Q: A proline at the start of a helix marks this site on the target, the ribonuclease VapC. What are the sequences?

Target: MVLIDTSAWIEFFRRDGDPAVKLAMQALIEALEATLCGPVEMEFLGGALPHERRRIQSRFDILPYLSNDQKIWRQAATHYATLRSQGITVPWNDVLVATLALHHNYRTYAVDRHFEIMATHLGLRLYTPGYNGAFEPES

Starting 70-residue minibinder: RVEEFREYHAQGNPAEQARVAYVFADYLIDNDDDTDGTEYTDDQVDELASVFGVSRAFAERQFRRVVADR

Co-folded model of the target and the binder:
């Protein structure tokens, strides 16, 4: 399973979004490997234009969903503090996404450099699409 | 963008080609301000068929898939 960050959803839905990201996202959805979480849903759906929301909800409603509880919030706080102690500021919502992925041992698909930083400093595993966006299973 | 899709399609196996065609159909619908995103036109179907060198029937199936998913 792969947790999809807002940055990949933006490219997937954007009219002039990167075709490589669109293909990779479609392959993940077709393989039943794409997952959603609350921080991503709030960020992406909350930022969407009113006339786009139903289409986005339709795509989101079929996805497995990772929920937050107090334990996740506390783990996220620990990760946020770790990054801050190293002089690194990552938006707290990105830290929540990374925390959920770490907790569930999922790879994360993102096109945002904050996730490369969290891979380096927190051990977050990143998903890299295969050739032509093909789904890359864990070896 | 059209050239990127054409290259991805040309290099793909049949399953990958179908995915490229689906994504391109979705792209064409999104770039048409004359529809509300729940319809497609004959011109769009003809364009997809021409760009990828596929039958009109195959092209229209991709548009139907996109609309059904929306």
């Amino acid at each position: 399973m792969v947790l999809i960050d807002t940055s990949a959803w933006i490219e997937f839905f954007r009219r002039d979004g990167d075709p490589a990201v669109k293909l990779a996202m479609q392959a993940l959805i077709e393989a039943l490997e794409a997952t959603l979480c609350g921080p991503v849903e709030m960020e992406f759906l909350g930022g969407a234009l009113p006339h786009e929301r139903r289409r986005i909800q339709s795509r989101f409603d079929i996805l497995p969903y990772l929920s937050n509880d107090q334990k996740i919030w506390r783990q996220a706080a620990t990760h946020y503090a770790t990054l801050r102690s190293q002089g690194i500021t990552v938006p707290w919502n990105d830290v929540l996404v990374a925390t959920l992925a770490l907790h569930h041992n999922y790879r994360t698909y993102a096109v945002d450099r904050h996730f490369e930083i969290m891979a380096t400093h927190l051990g977050l595993r990143l998903y890299t699409p295969g050739y032509n966006g093909a789904f890359e299973p864990e070896s | 963008r059209v050239e990127e899709f054409r290259e991805y399609h040309a290099q793909g196996n049949p399953a990958e080609q179908a995915r490229v065609a689906y994504v391109f159909a979705d792209y064409l619908i999104d770039n048409d301000d004359d529809t509300d995103g729940t319809e497609y036109t004959d011109d769009q179907v003809d364009e997809l068929a021409s760009v990828f060198g596929v039958s009109r029937a195959f092209a229209e199936r991709q548009f139907r898939r996109v609309v059904a998913d929306r």

What surrounds that proline?

A: The target's Pro19 begins a helix carrying Ala20, Leu23, Gln26 and Glu30. Its Arg15, Arg55, Arg59 and Tyr131 also line the site. All structures and outcomes here are computed, with no experimental confirmation. Each round mutates the template, the best design so far.

Q: What does F5P do in the binder's first helix?

A: The design is far less likely to bind, by the model. Phe5 rests against the target's Pro19, whereas the mutant has no reliable placement. Proline removes the aromatic ring and probably disturbs the helix too.

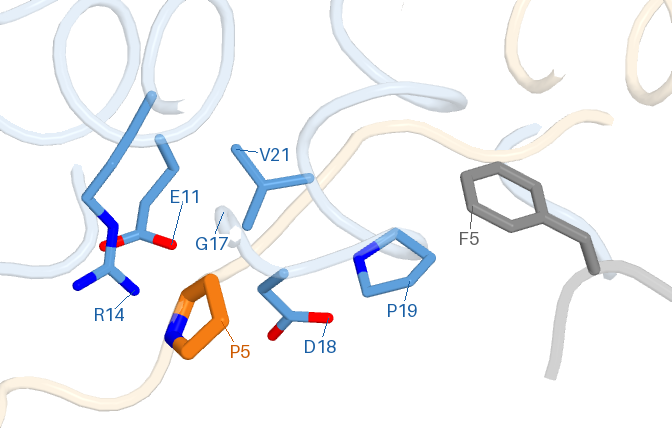
F5P overlaid on the template's pose near target Arg14, Asp18 and Pro19, with the old side chain gray, the new one orange and target residues blue. Only one of the repeated predictions is pictured each time, with dashes for its possible hydrogen bonds; the description keeps to bonds found in a majority of the models.

Q: And V20P, in the second helix?

A: It is predicted to bind much worse. Val20 makes a nonpolar contact with the target's Leu23, and with proline the model cannot settle on a complex. Lacking a backbone NH, proline may distort this helix.

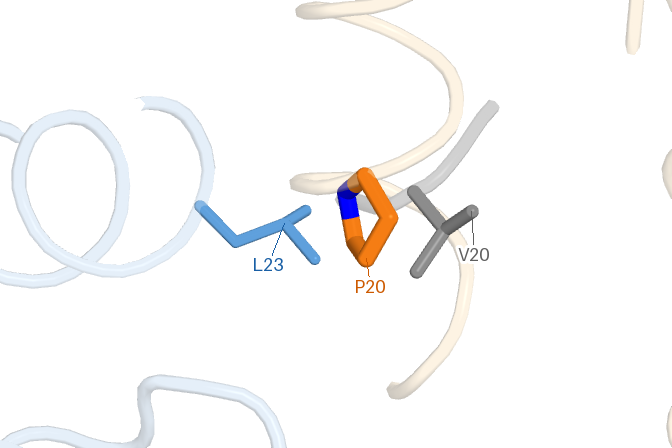
V20P overlaid on the template's pose beside target Leu23.

Q: How does E16L fare in that same helix?

A: The predicted effect is strongly negative. Glu16 only grazes the target's Tyr131, Asn132 and Ala134, yet the leucine variant has no dependable pose. Such faint contacts do not explain the loss.

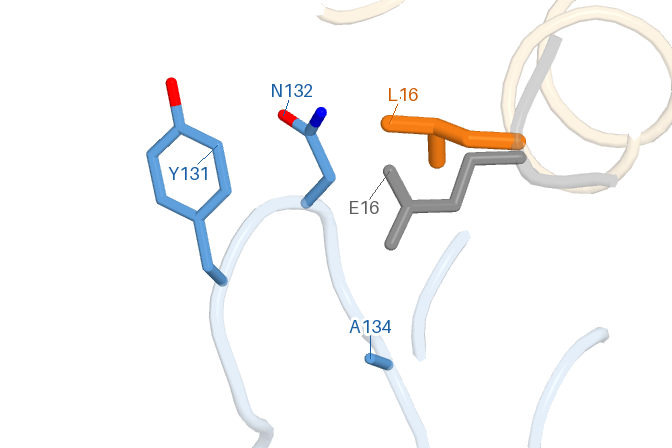
E16L overlaid on the template's pose near target Tyr131, Asn132 and Ala134.

Q: What about Q11N, in the first helix?

A: It is predicted to be tolerated, with no real gain, so the template stays. Gln11 lies against the target's Tyr131 and hydrogen-bonds to it. The shorter asparagine keeps the packing and loses that bond, while forming a backbone hydrogen bond with the target's Asn132.

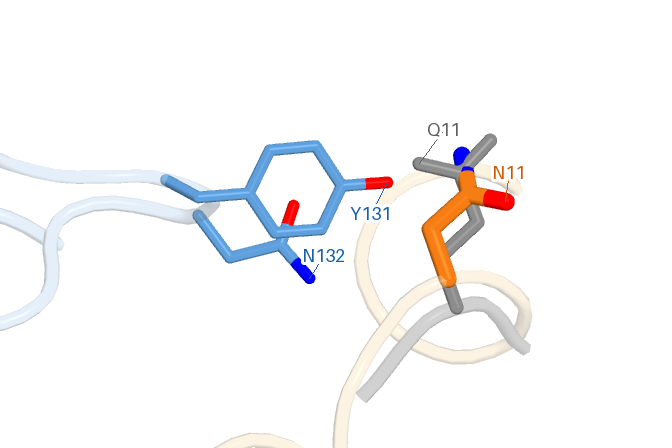
Q11N with target Tyr131 and Asn132.

Q: What happens with R1M, at the binder's N-terminus?

A: Predicted affinity is about the same. Arg1 forms a salt bridge and a hydrogen bond with the target's Asp16, but sits near the like-charged target Arg14. Methionine drops these interactions while still touching the target's Asp16 and Pro19, so lost attraction and relieved repulsion may cancel.

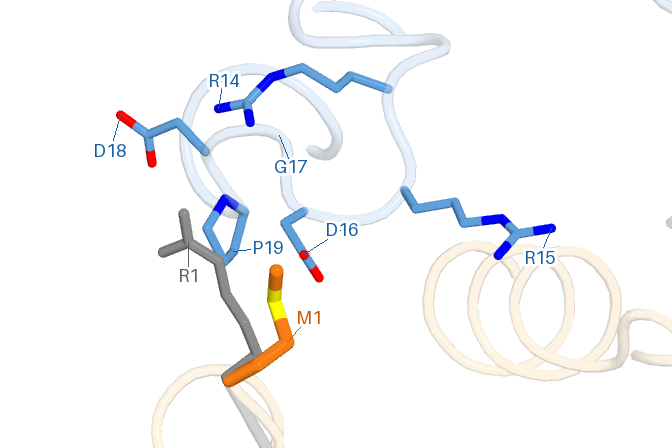
R1M with target Arg14, Asp16 and Pro19.

Q: And R70K, at the other end?

A: This is predicted to bind worse. Either side chain lies against the target's Arg55 despite their shared charge. Elsewhere, the binder's Asn31 gains contact with the target's Arg15, while the binder's Tyr22 loses its hydrogen bond to the target's Arg59. That loss may contribute.

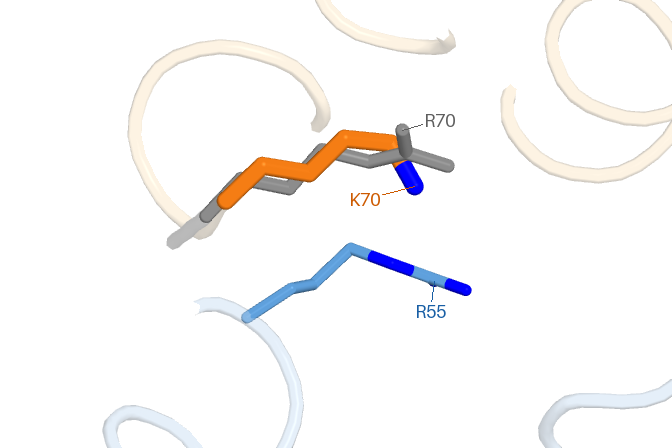
R70K beside target Arg55.

Q: What does Q11K do?

A: The predicted effect is neutral. Lysine gives up glutamine's hydrogen bond to the target's Tyr131 but still rests on that residue. Together with the asparagine result, this suggests the bond is dispensable.

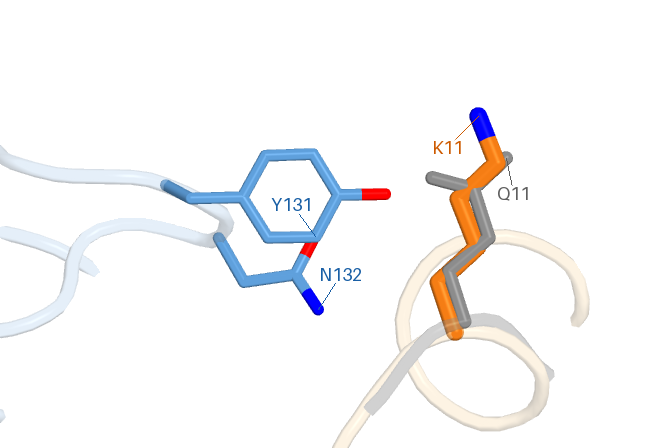
Q11K with target Tyr131 and Asn132.

Q: How about F5Y?

A: It is predicted to be advantageous and becomes the template. Tyrosine covers the target's Pro19 as phenylalanine does, and aromatic faces generally pair well with proline rings. No new contact appears for the hydroxyl, so the gain is unexplained.

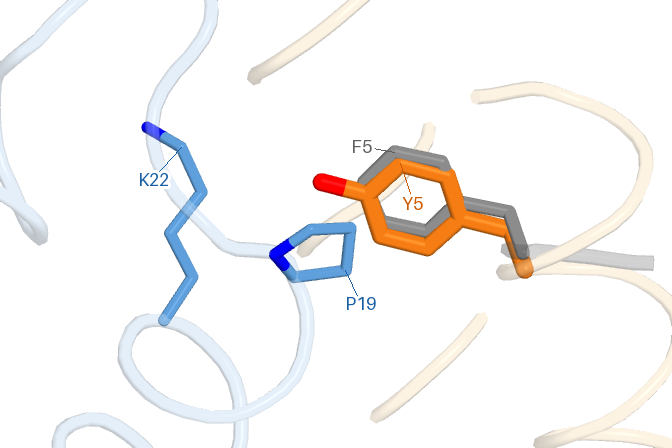
F5Y with target Pro19 and Lys22.

Q: What comes of A10E, also in the first helix?

A: Predicted binding is essentially unchanged, and the template keeps alanine. Neither side chain makes lasting contact with the target, which probably explains why the added charge matters little.

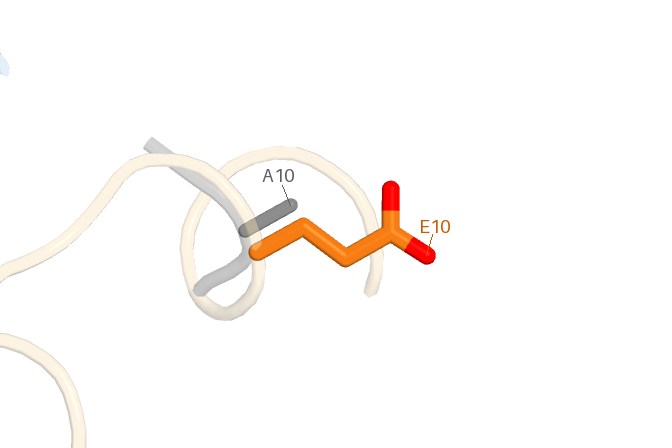
A10E, with no target residue near enough to draw.

Q: And R19N, in the binder's second helix?

A: Predicted affinity is lower. Arg19 stretches across the target's Gln26, Ala27 and Glu30, forming a salt bridge with the glutamate. Asparagine retains Gln26 and hydrogen-bonds to the backbone of the target's Leu23, apparently a poor exchange for length and charge. The binder's Glu4 also slips off the target's Pro19, and the binder's Tyr22 loses its bond to the target's Arg59.

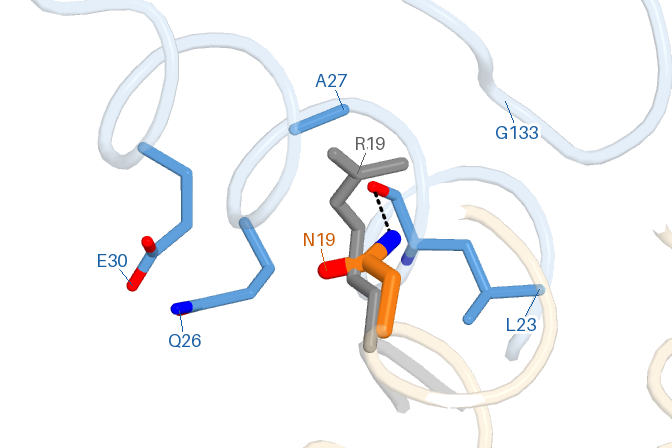
R19N with target Leu23, Gln26, Ala27 and Glu30.

Q: What does E4A do in the first helix?

A: The mutation is predicted to be damaging. Glu4 leans on the target's Pro19, which alanine scarcely reaches. The binder's Arg1 also moves away from the target's Arg14 and loses its hydrogen bond and packing with the target's Asp16. Glutamate may help position that arginine.

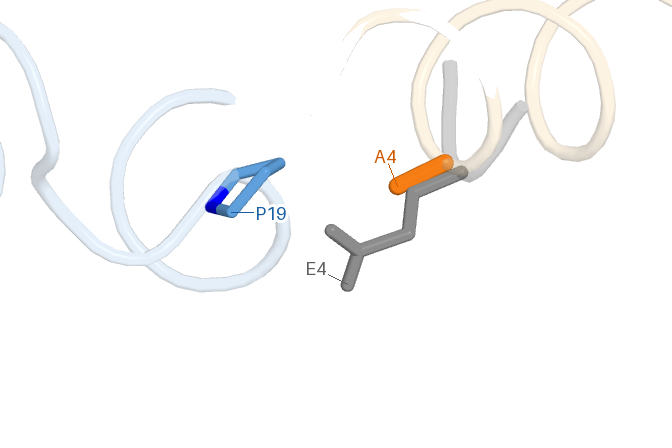
E4A beside target Pro19.

Q: What about V23Q, in the second helix?

A: By the model, binding becomes far less likely. Val23 nestles against the target's Lys22, Leu23 and Gln26, while the glutamine variant has no trustworthy pose. A longer, polar side chain probably fits badly in this snug spot.

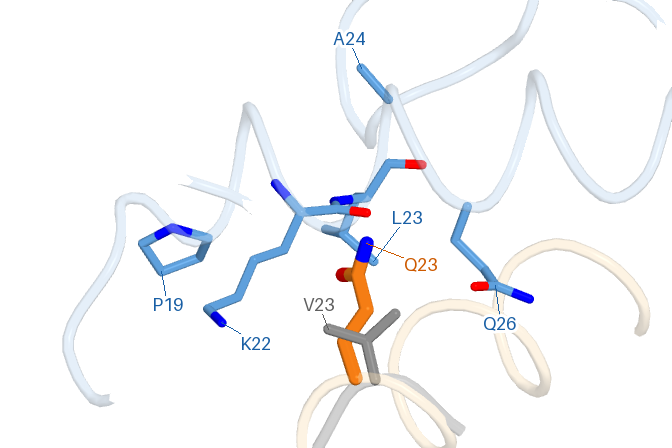
V23Q overlaid on the template's pose near target Lys22, Leu23 and Gln26.

Q: How does E4I fare?

A: The predicted effect is negative. Isoleucine keeps glutamate's contact with the target's Pro19, but other contacts shift. The binder's Tyr8 gains a backbone hydrogen bond with the target's Asn132 and leaves the target's Ala20. The binder's Asp33 loses its salt bridge to the target's Arg15, and the binder's Arg1 again moves from the target's Arg14. Taken with alanine, this suggests glutamate offers more than packing.

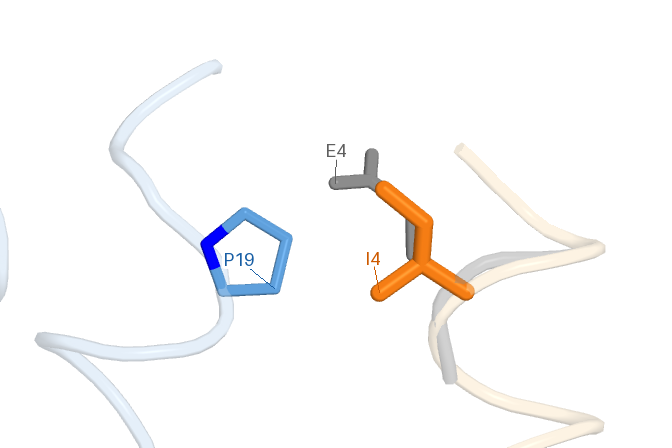
E4I beside target Pro19.

Q: And N31Q, further along the second helix?

A: It is predicted to bind better and joins F5Y in the template. Asn31 only brushes the target's Arg15, whereas glutamine, one methylene longer, hydrogen-bonds to that residue's backbone. The extra reach plausibly explains the gain, although the binder's Arg1 stops packing against the target's Asp16.

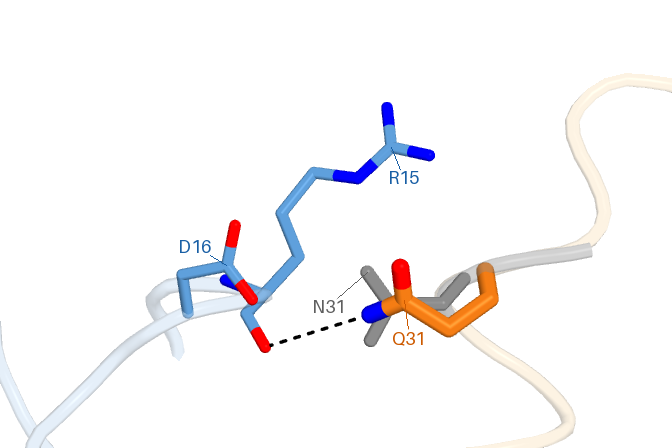
N31Q with target Arg15 and Asp16.

Q: What happens with Y8H, in the first helix?

A: Predicted affinity is much lower. Tyr8 spans the target's Pro19, Ala20, Leu23 and Asn132, and with histidine the model finds no convincing arrangement. The smaller, more polar ring probably covers this largely nonpolar patch poorly.

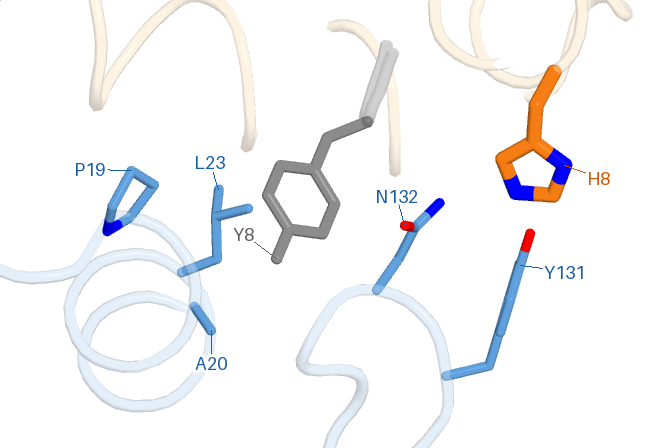
Y8H overlaid on the template's pose near target Pro19, Ala20, Leu23 and Asn132.

Q: What about E16Q?

A: It is predicted to be tolerated, without improving on the template. Where glutamate barely meets the target, glutamine hydrogen-bonds to the backbone of the target's Tyr131. Given the leucine result, this position may need polarity or an unbranched shape more than charge.

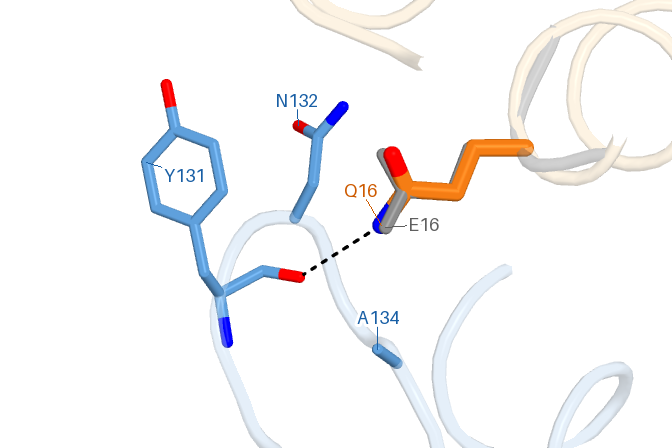
E16Q with target Tyr131, Asn132 and Ala134.

Q: Which design comes out best?

A: The one carrying F5Y/N31Q, which is predicted to bind far better than the start, with a confidently modelled interface.

Its sequence is: RVEEYREYHAQGNPAEQARVAYVFADYLIDQDDDTDGTEYTDDQVDELASVFGVSRAFAERQFRRVVADR

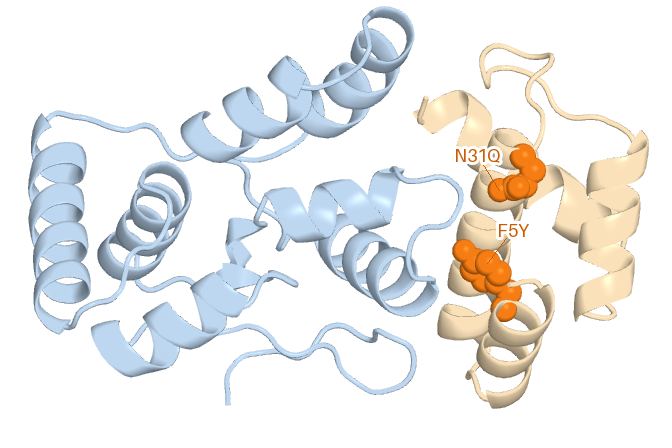
The final complex, with the target pale blue, the binder pale orange and the changed side chains as orange spheres.

Q: What does this target want from a binder?

A: The predictions favor covering the target's Pro19, Ala20 and Leu23, using tyrosines at binder positions 5 and 8 and compact valines at 20 and 23. Around that core, they favor the binder's Glu4 beside the proline, its Arg19 reaching the target's Glu30, its Gln31 reaching the backbone of the target's Arg15, and arginine over lysine at 70. Salt bridges from the binder's Asp30, Asp33 and Arg65 to the target's Arg55, Arg15 and Glu30, respectively, appear in the model but are untested by mutation.

Binder positions 1, 10 and 11 accept the substitutions tried, and 16 accepts glutamine. The predictions argue against proline at 5 or 20, histidine at 8, leucine at 16, glutamine at 23, and shorter, uncharged side chains at 4 or 19.